# Fitting a helical minibinder to a Bacillus protein

We start with a 79-residue minibinder that lays two helices against its target, a thymidylate kinase-like domain-containing protein from Bacillus. Every structure and every verdict on binding here comes from computation rather than measurement.

Here is the target: MLIILEGARGTGKSSVAYKLRQRLKHSTLINPTGFHEDEEEGFNKICNYYDGMFDLLHKWKAKMNGYTTILDRFFPTEMVFSSMYKGYDFHQKFKSLCKLLPTLDDNIYIFFFTASDKGILKERLKRDKIPFGKVEESVEESLKQQDTYHKCIDELKIHIDCNSERSVKLIEIDTTHMKQEEVNEFVIRHIKKE

And here is our starting binder: MSEEDLEEYREVLRELLAILEELKAKLRRAYAKYYGGEEIPPGENPEDYPLVDDDEIAKVRMQIKIVRIRIRHVREEMQ

The binder's first helix runs past target Lys25, His26 and Met64. Its second sets Ile66 against a hydrophobic patch formed by target Ile30, Met53, Leu56 and Trp60, then continues toward target Arg21. Mutations always refer to the binder, and each mutant is built on and compared with the incumbent, our best design so far.

## 1. E8Y, K65E and H73N

The E8Y, K65E, H73N mutant should bind far less tightly than the incumbent. In the starting binder, Glu8 hydrogen-bonds to target His26 and His73 to target Arg21, while Lys65 has no steady partner. The mutant cannot be placed reliably, and this result alone singles out no mutation.

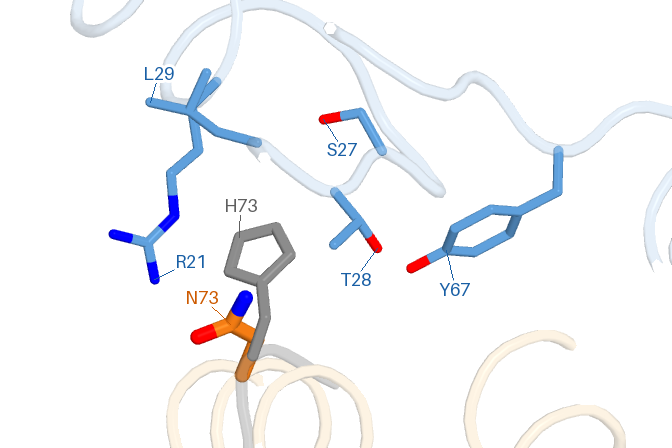
H73N is overlaid on the incumbent's pose near target Arg21 and Thr28, with the old side chain gray, the new one orange and target residues blue. Dashes in these pictures mark polar contacts in a single prediction; the text goes by what most predictions agree on, which may be fewer bonds.

## 2. E8Y

Assessing E8Y alone, we predict that the binder falls far short of the incumbent. A bulky ring is probably a poor substitute for the carboxylate that bonds to target His26. This mutation could account for the previous loss by itself.

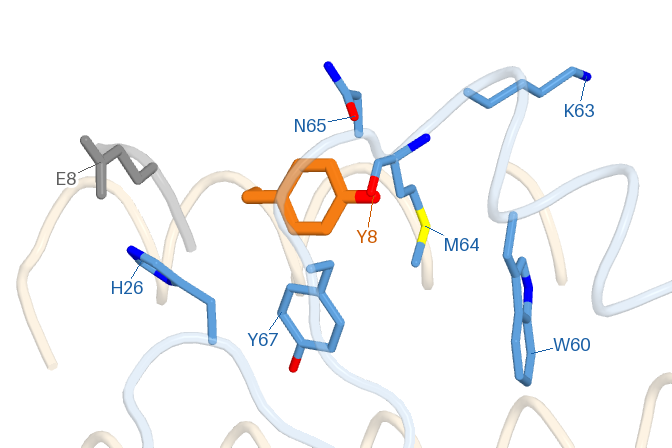
E8Y is overlaid on the incumbent's pose near target His26, Met64 and Tyr67.

## 3. V67T

The V67T mutation is predicted to spare affinity. Valine rests against target Leu56, whereas the similarly sized threonine only grazes Leu56 and Trp60, suggesting that this packing is dispensable. The incumbent stays.

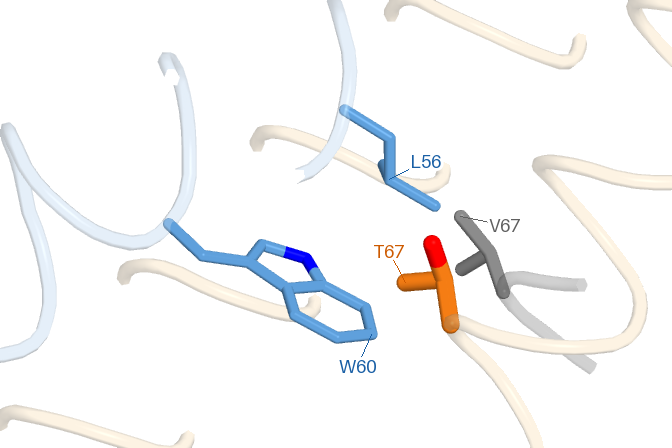
V67T is shown with target Leu56 and Trp60.

## 4. Q63R

The Q63R mutant should bind much more weakly than the incumbent. Binder Gln63 lies against target Gly52 and Leu56 and hydrogen-bonds to the glycine's backbone. Glycine lets a neighboring helix come close, so arginine may be too long here, though its placement is uncertain.

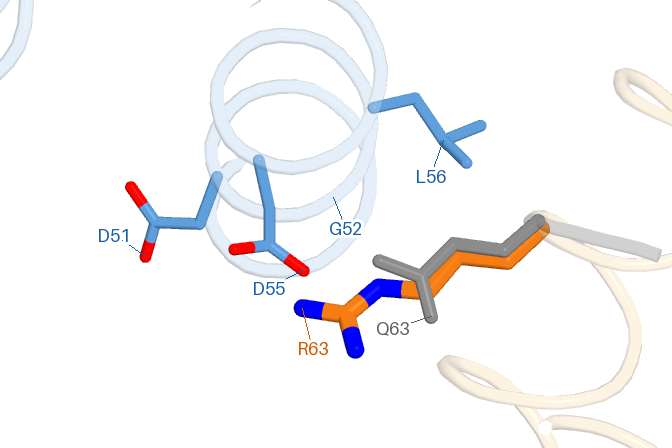
Q63R is shown with target Gly52, Asp55 and Leu56.

## 5. K59H

With K59H, the binder is predicted to underperform the incumbent badly. Binder Lys59 also leans on target Gly52. We have no dependable structure for the mutant, but a rigid ring may fit this spot less well than a flexible chain.

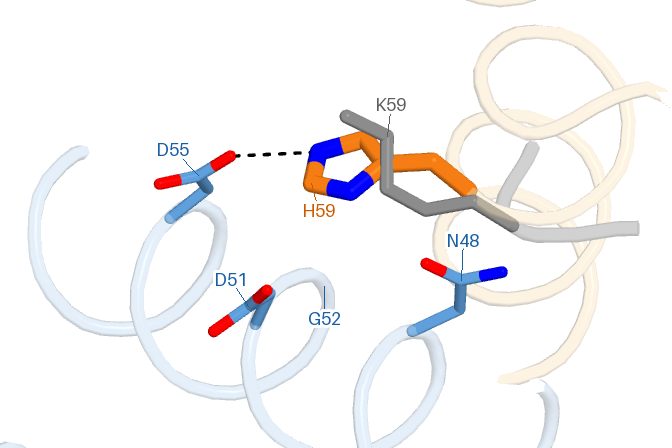
K59H appears beside target Asn48, Gly52 and Asp55.

## 6. R70D

The R70D mutation compromises predicted affinity. Binder Arg70 hydrogen-bonds to target Thr28 and Thr69 while lying along Trp60, Met64 and Tyr67. The mutant's pose is unresolved, but a short, charged carboxylate plausibly suits those hydrophobic neighbors poorly.

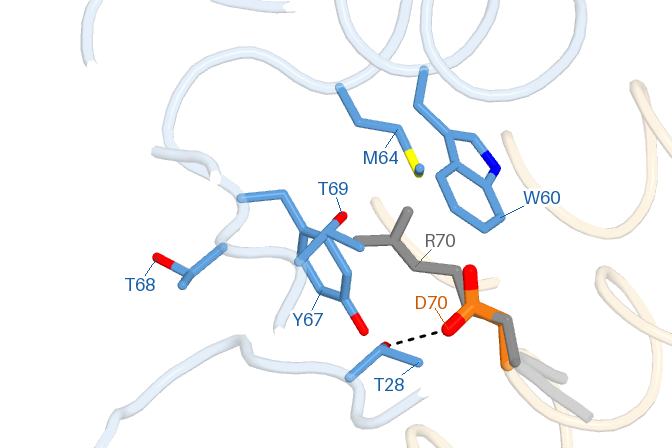
R70D appears among target Thr28, Trp60, Met64 and Tyr67.

## 7. V67I, R70K and E76A

The V67I, R70K, E76A mutant should bind less tightly than the incumbent. Alanine cannot keep binder Glu76's salt bridge to target Arg21, lysine may miss arginine's hydrogen bonds, and isoleucine adds bulk beside target Leu56. With combined mutations and an uncertain pose, we cannot apportion the loss.

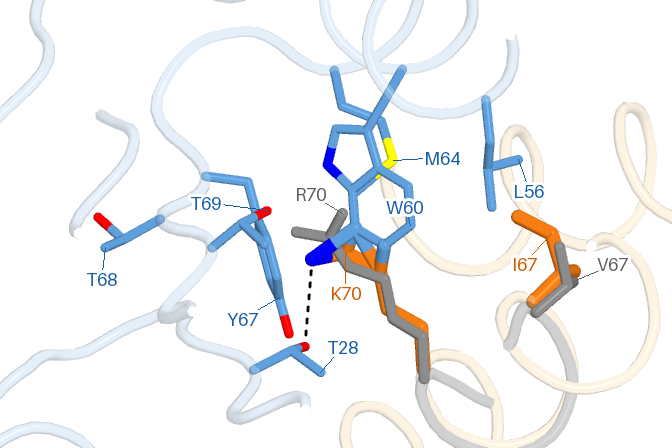
R70K and V67I are drawn with target Thr28, Leu56 and Trp60.

## 8. L16F

Assessing L16F, we expect the binder to perform like the incumbent. Phenylalanine keeps leucine's contact with target Met64 and also reaches Trp60. Meanwhile, binder Arg70 and His73 lose some packing, which may cancel the benefit. We keep leucine.

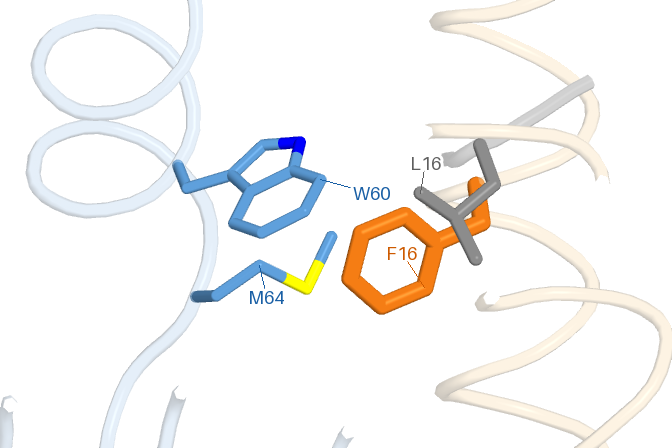
L16F is drawn with target Trp60 and Met64.

## 9. E77F

The E77F mutation leaves predicted affinity about the same. Binder Glu77 has no consistent target contact, while phenylalanine settles against target Arg21. That peripheral contact apparently adds little, and glutamate stays.

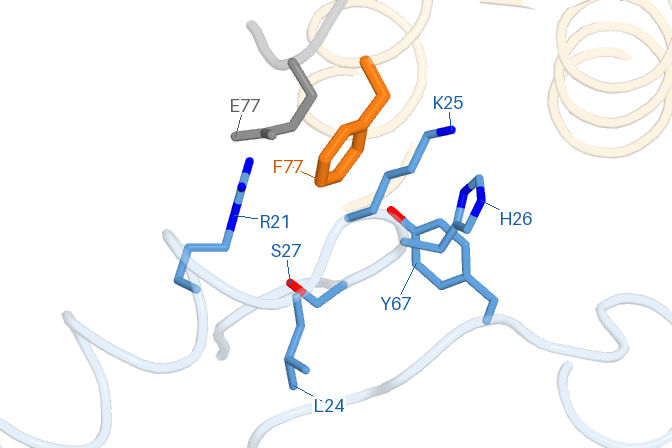
E77F is shown near target Arg21, His26 and Tyr67.

## 10. I19K

The I19K mutant should bind far less tightly than the incumbent. Binder Ile19 only brushes target Leu56, Trp60 and Lys63, and the mutant has no trustworthy pose, so contacts alone do not explain the drop. Lysine may bury a charge or disturb the binder's own helix packing.

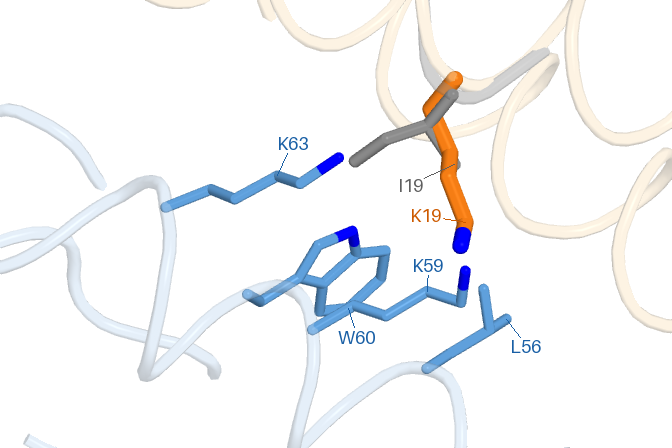
I19K is overlaid on the incumbent's pose near target Leu56, Trp60 and Lys63.

## 11. K59E

With K59E, we expect the binder to fall far below the incumbent. Its placement is unreliable, but glutamate near target Gly52 could be repelled by target Asp55. Since histidine also fares badly, this position may need lysine's combination of reach, flexibility and positive charge.

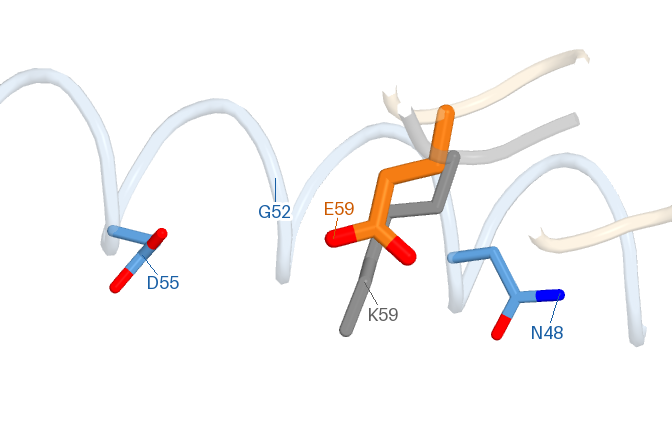
K59E is shown with target Asn48, Gly52 and Asp55.

## 12. Y9Q, M62D and Q63K

Together, Y9Q, M62D and Q63K severely compromise predicted affinity. The original residues meet target His26, Tyr49 and Gly52, respectively, and no convincing arrangement emerges for their replacements. New charges in closely packed positions may be costly, but any of these mutations could be responsible.

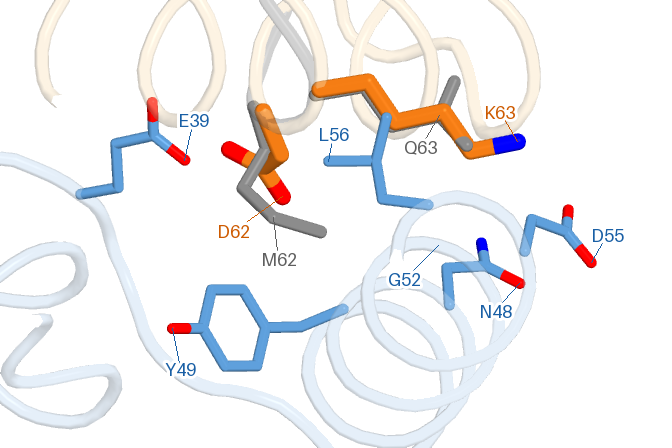
Q63K and M62D are overlaid on the incumbent's pose near target Tyr49, Gly52 and Leu56.

## 13. D55L

The D55L mutant should bind more tightly than the incumbent. Early in the binder's second helix, Asp55 hardly reaches target Asn48. Leucine nestles against target Asn44, Lys45 and Asn48, with a backbone hydrogen bond to Asn48. Even polar residues offer carbon surfaces, and leucine probably exploits them. Binder Val74 also gains contact with target Tyr67. This mutant becomes the incumbent.

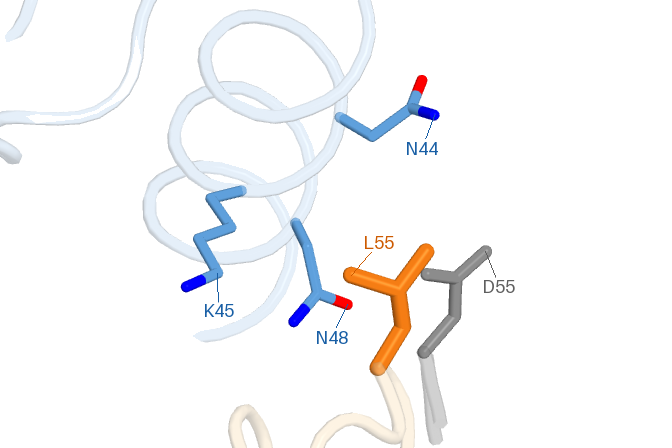
D55L appears beside target Asn44, Lys45 and Asn48.

## 14. I66F

Assessing I66F, we predict that the binder outperforms the incumbent. Phenylalanine retains isoleucine's contacts with target Ile30, Met53 and Leu56 but gives up Trp60. The contacts do not explain the gain, although the larger ring may fill this hydrophobic patch better. We carry Phe66 forward with Leu55.

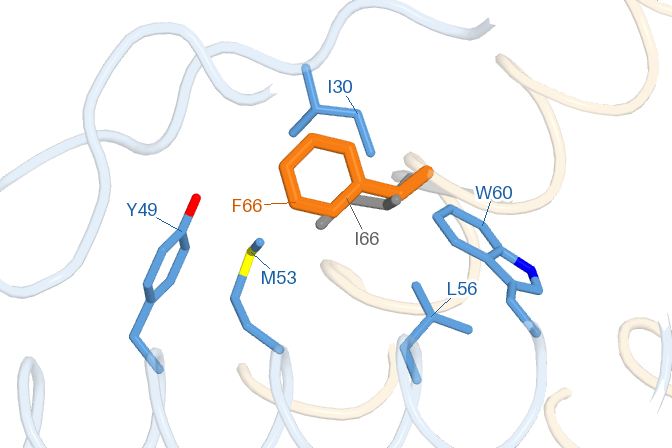
I66F appears among target Ile30, Met53, Leu56 and Trp60.

## 15. V12T, F66I and R70T

Together, V12T, F66I and R70T are predicted to spare affinity. Binder positions 12 and 66 keep their partners. Thr70 loses arginine's hydrogen bonds but still touches target Thr28, Trp60 and Tyr67, while binder Leu16 and Ile19 now reach Trp60. Since F66I undoes a gain, one or both threonines may compensate. The incumbent stands.

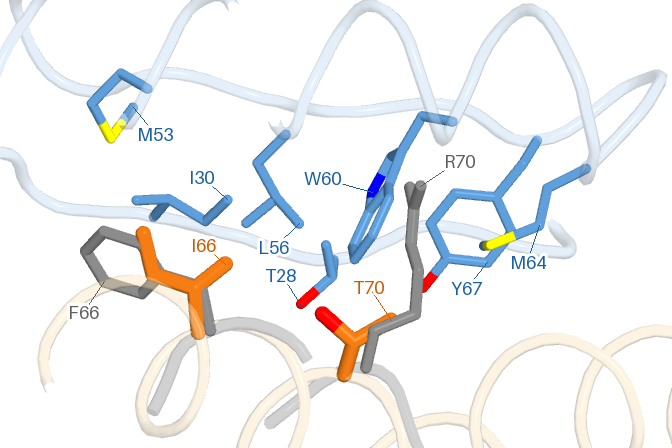
R70T and F66I are drawn with target Thr28, Ile30, Met53 and Trp60.

## 16. Y9F, L55I and Q63L

The Y9F, L55I, Q63L mutant should bind far more weakly than the incumbent. Binder Tyr9 and Gln63 lose the polar groups that hydrogen-bond to target His26 and Gly52, and isoleucine changes the shape offered to target Asn48. Each could matter, and the mutant's structure is too uncertain to tell us more.

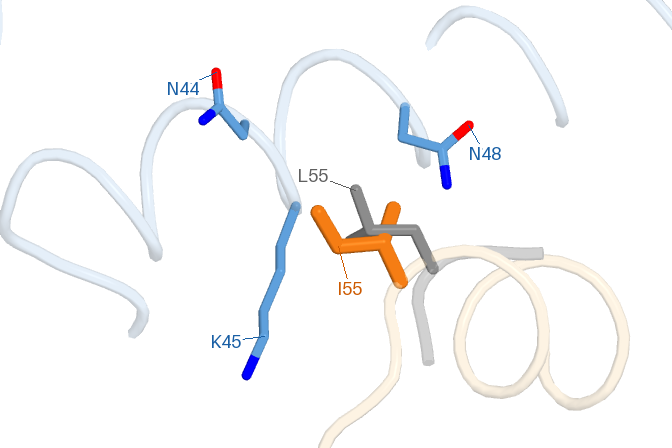
L55I is drawn with target Asn44, Lys45 and Asn48.

## 17. V67T, R70T and H73R

With V67T, R70T and H73R, the binder is predicted to outperform the incumbent. Binder Thr67 eases away from target Leu56. Thr70 reaches less far than arginine but still hydrogen-bonds to target Thr28 and touches Trp60. Binder Arg73 trades histidine's hydrogen bond with target Arg21 for bonds to the backbone of Arg21 and Ser27, despite the nearby like charge.

Elsewhere, binder Asp5 and Glu8 regain polar links to target Lys25 and His26, while binder Leu55 and Phe66 shed some packing. The gain belongs to the combination, and we carry all three mutations forward.

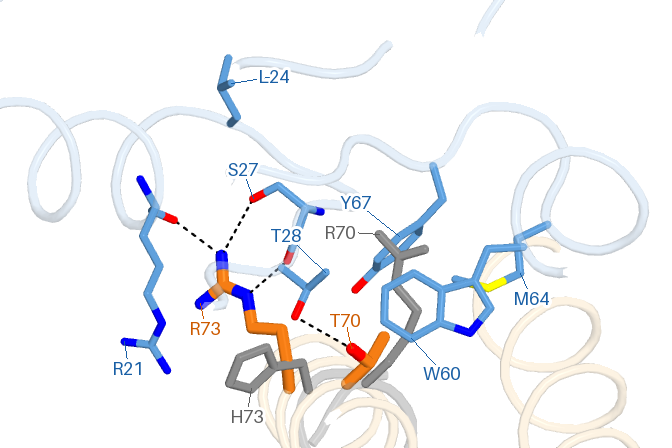
R70T and H73R are shown with target Arg21, Ser27, Thr28 and Trp60.

## 18. R73H

The R73H mutation is expected to spare affinity. In place of arginine's backbone bonds, histidine hydrogen-bonds to target Arg21, Thr28 and the backbone of Leu29. Either residue seems to serve, suggesting that the previous gain does not depend on arginine. The incumbent keeps Arg73.

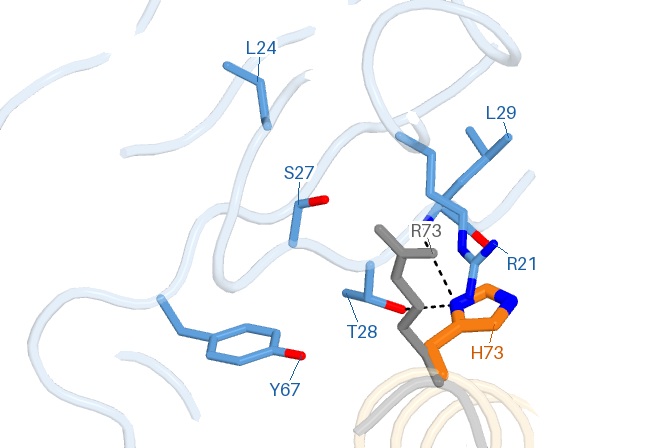
R73H is shown with target Arg21, Thr28 and Leu29.

## The resulting design and what the target wants

Our best design is mutant 17, which carries D55L, I66F, V67T, R70T and H73R. It is predicted to bind far better than the start, with a confidently modelled interface.

Here is its sequence: MSEEDLEEYREVLRELLAILEELKAKLRRAYAKYYGGEEIPPGENPEDYPLVDDLEIAKVRMQIKFTRITIRRVREEMQ

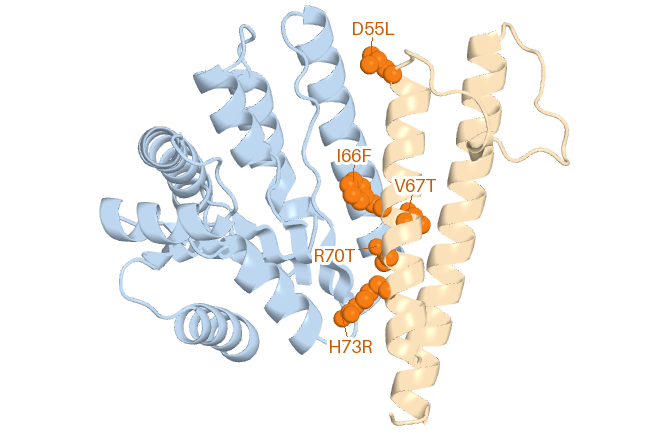
The final complex shows the target in pale blue and the binder in pale orange, with side chains that differ from the start as orange spheres.

The predictions favor hydrophobic anchors along the binder's second helix: leucine at 55 against target Lys45 and Asn48, and phenylalanine at 66 against target Ile30 and Met53. Between them, they favor keeping binder Lys59 and Gln63, flexible side chains that fit closely around target Gly52, while Met62 covers target Tyr49.

Farther along, the favored combination places a small polar threonine at 70 beside target Thr28, with either arginine or histidine at 73 to form hydrogen bonds near target Arg21. Position 67 accepts valine or threonine. On the first helix, the predictions favor acidic Glu8 facing target His26, and hydrophobic Ile19.

They argue against tyrosine at binder position 8, lysine at 19, histidine or glutamate at 59, arginine at 63 and aspartate at 70. Phenylalanine at 16 or 77 brings no clear predicted benefit, so added hydrophobic bulk seems to pay only in particular places.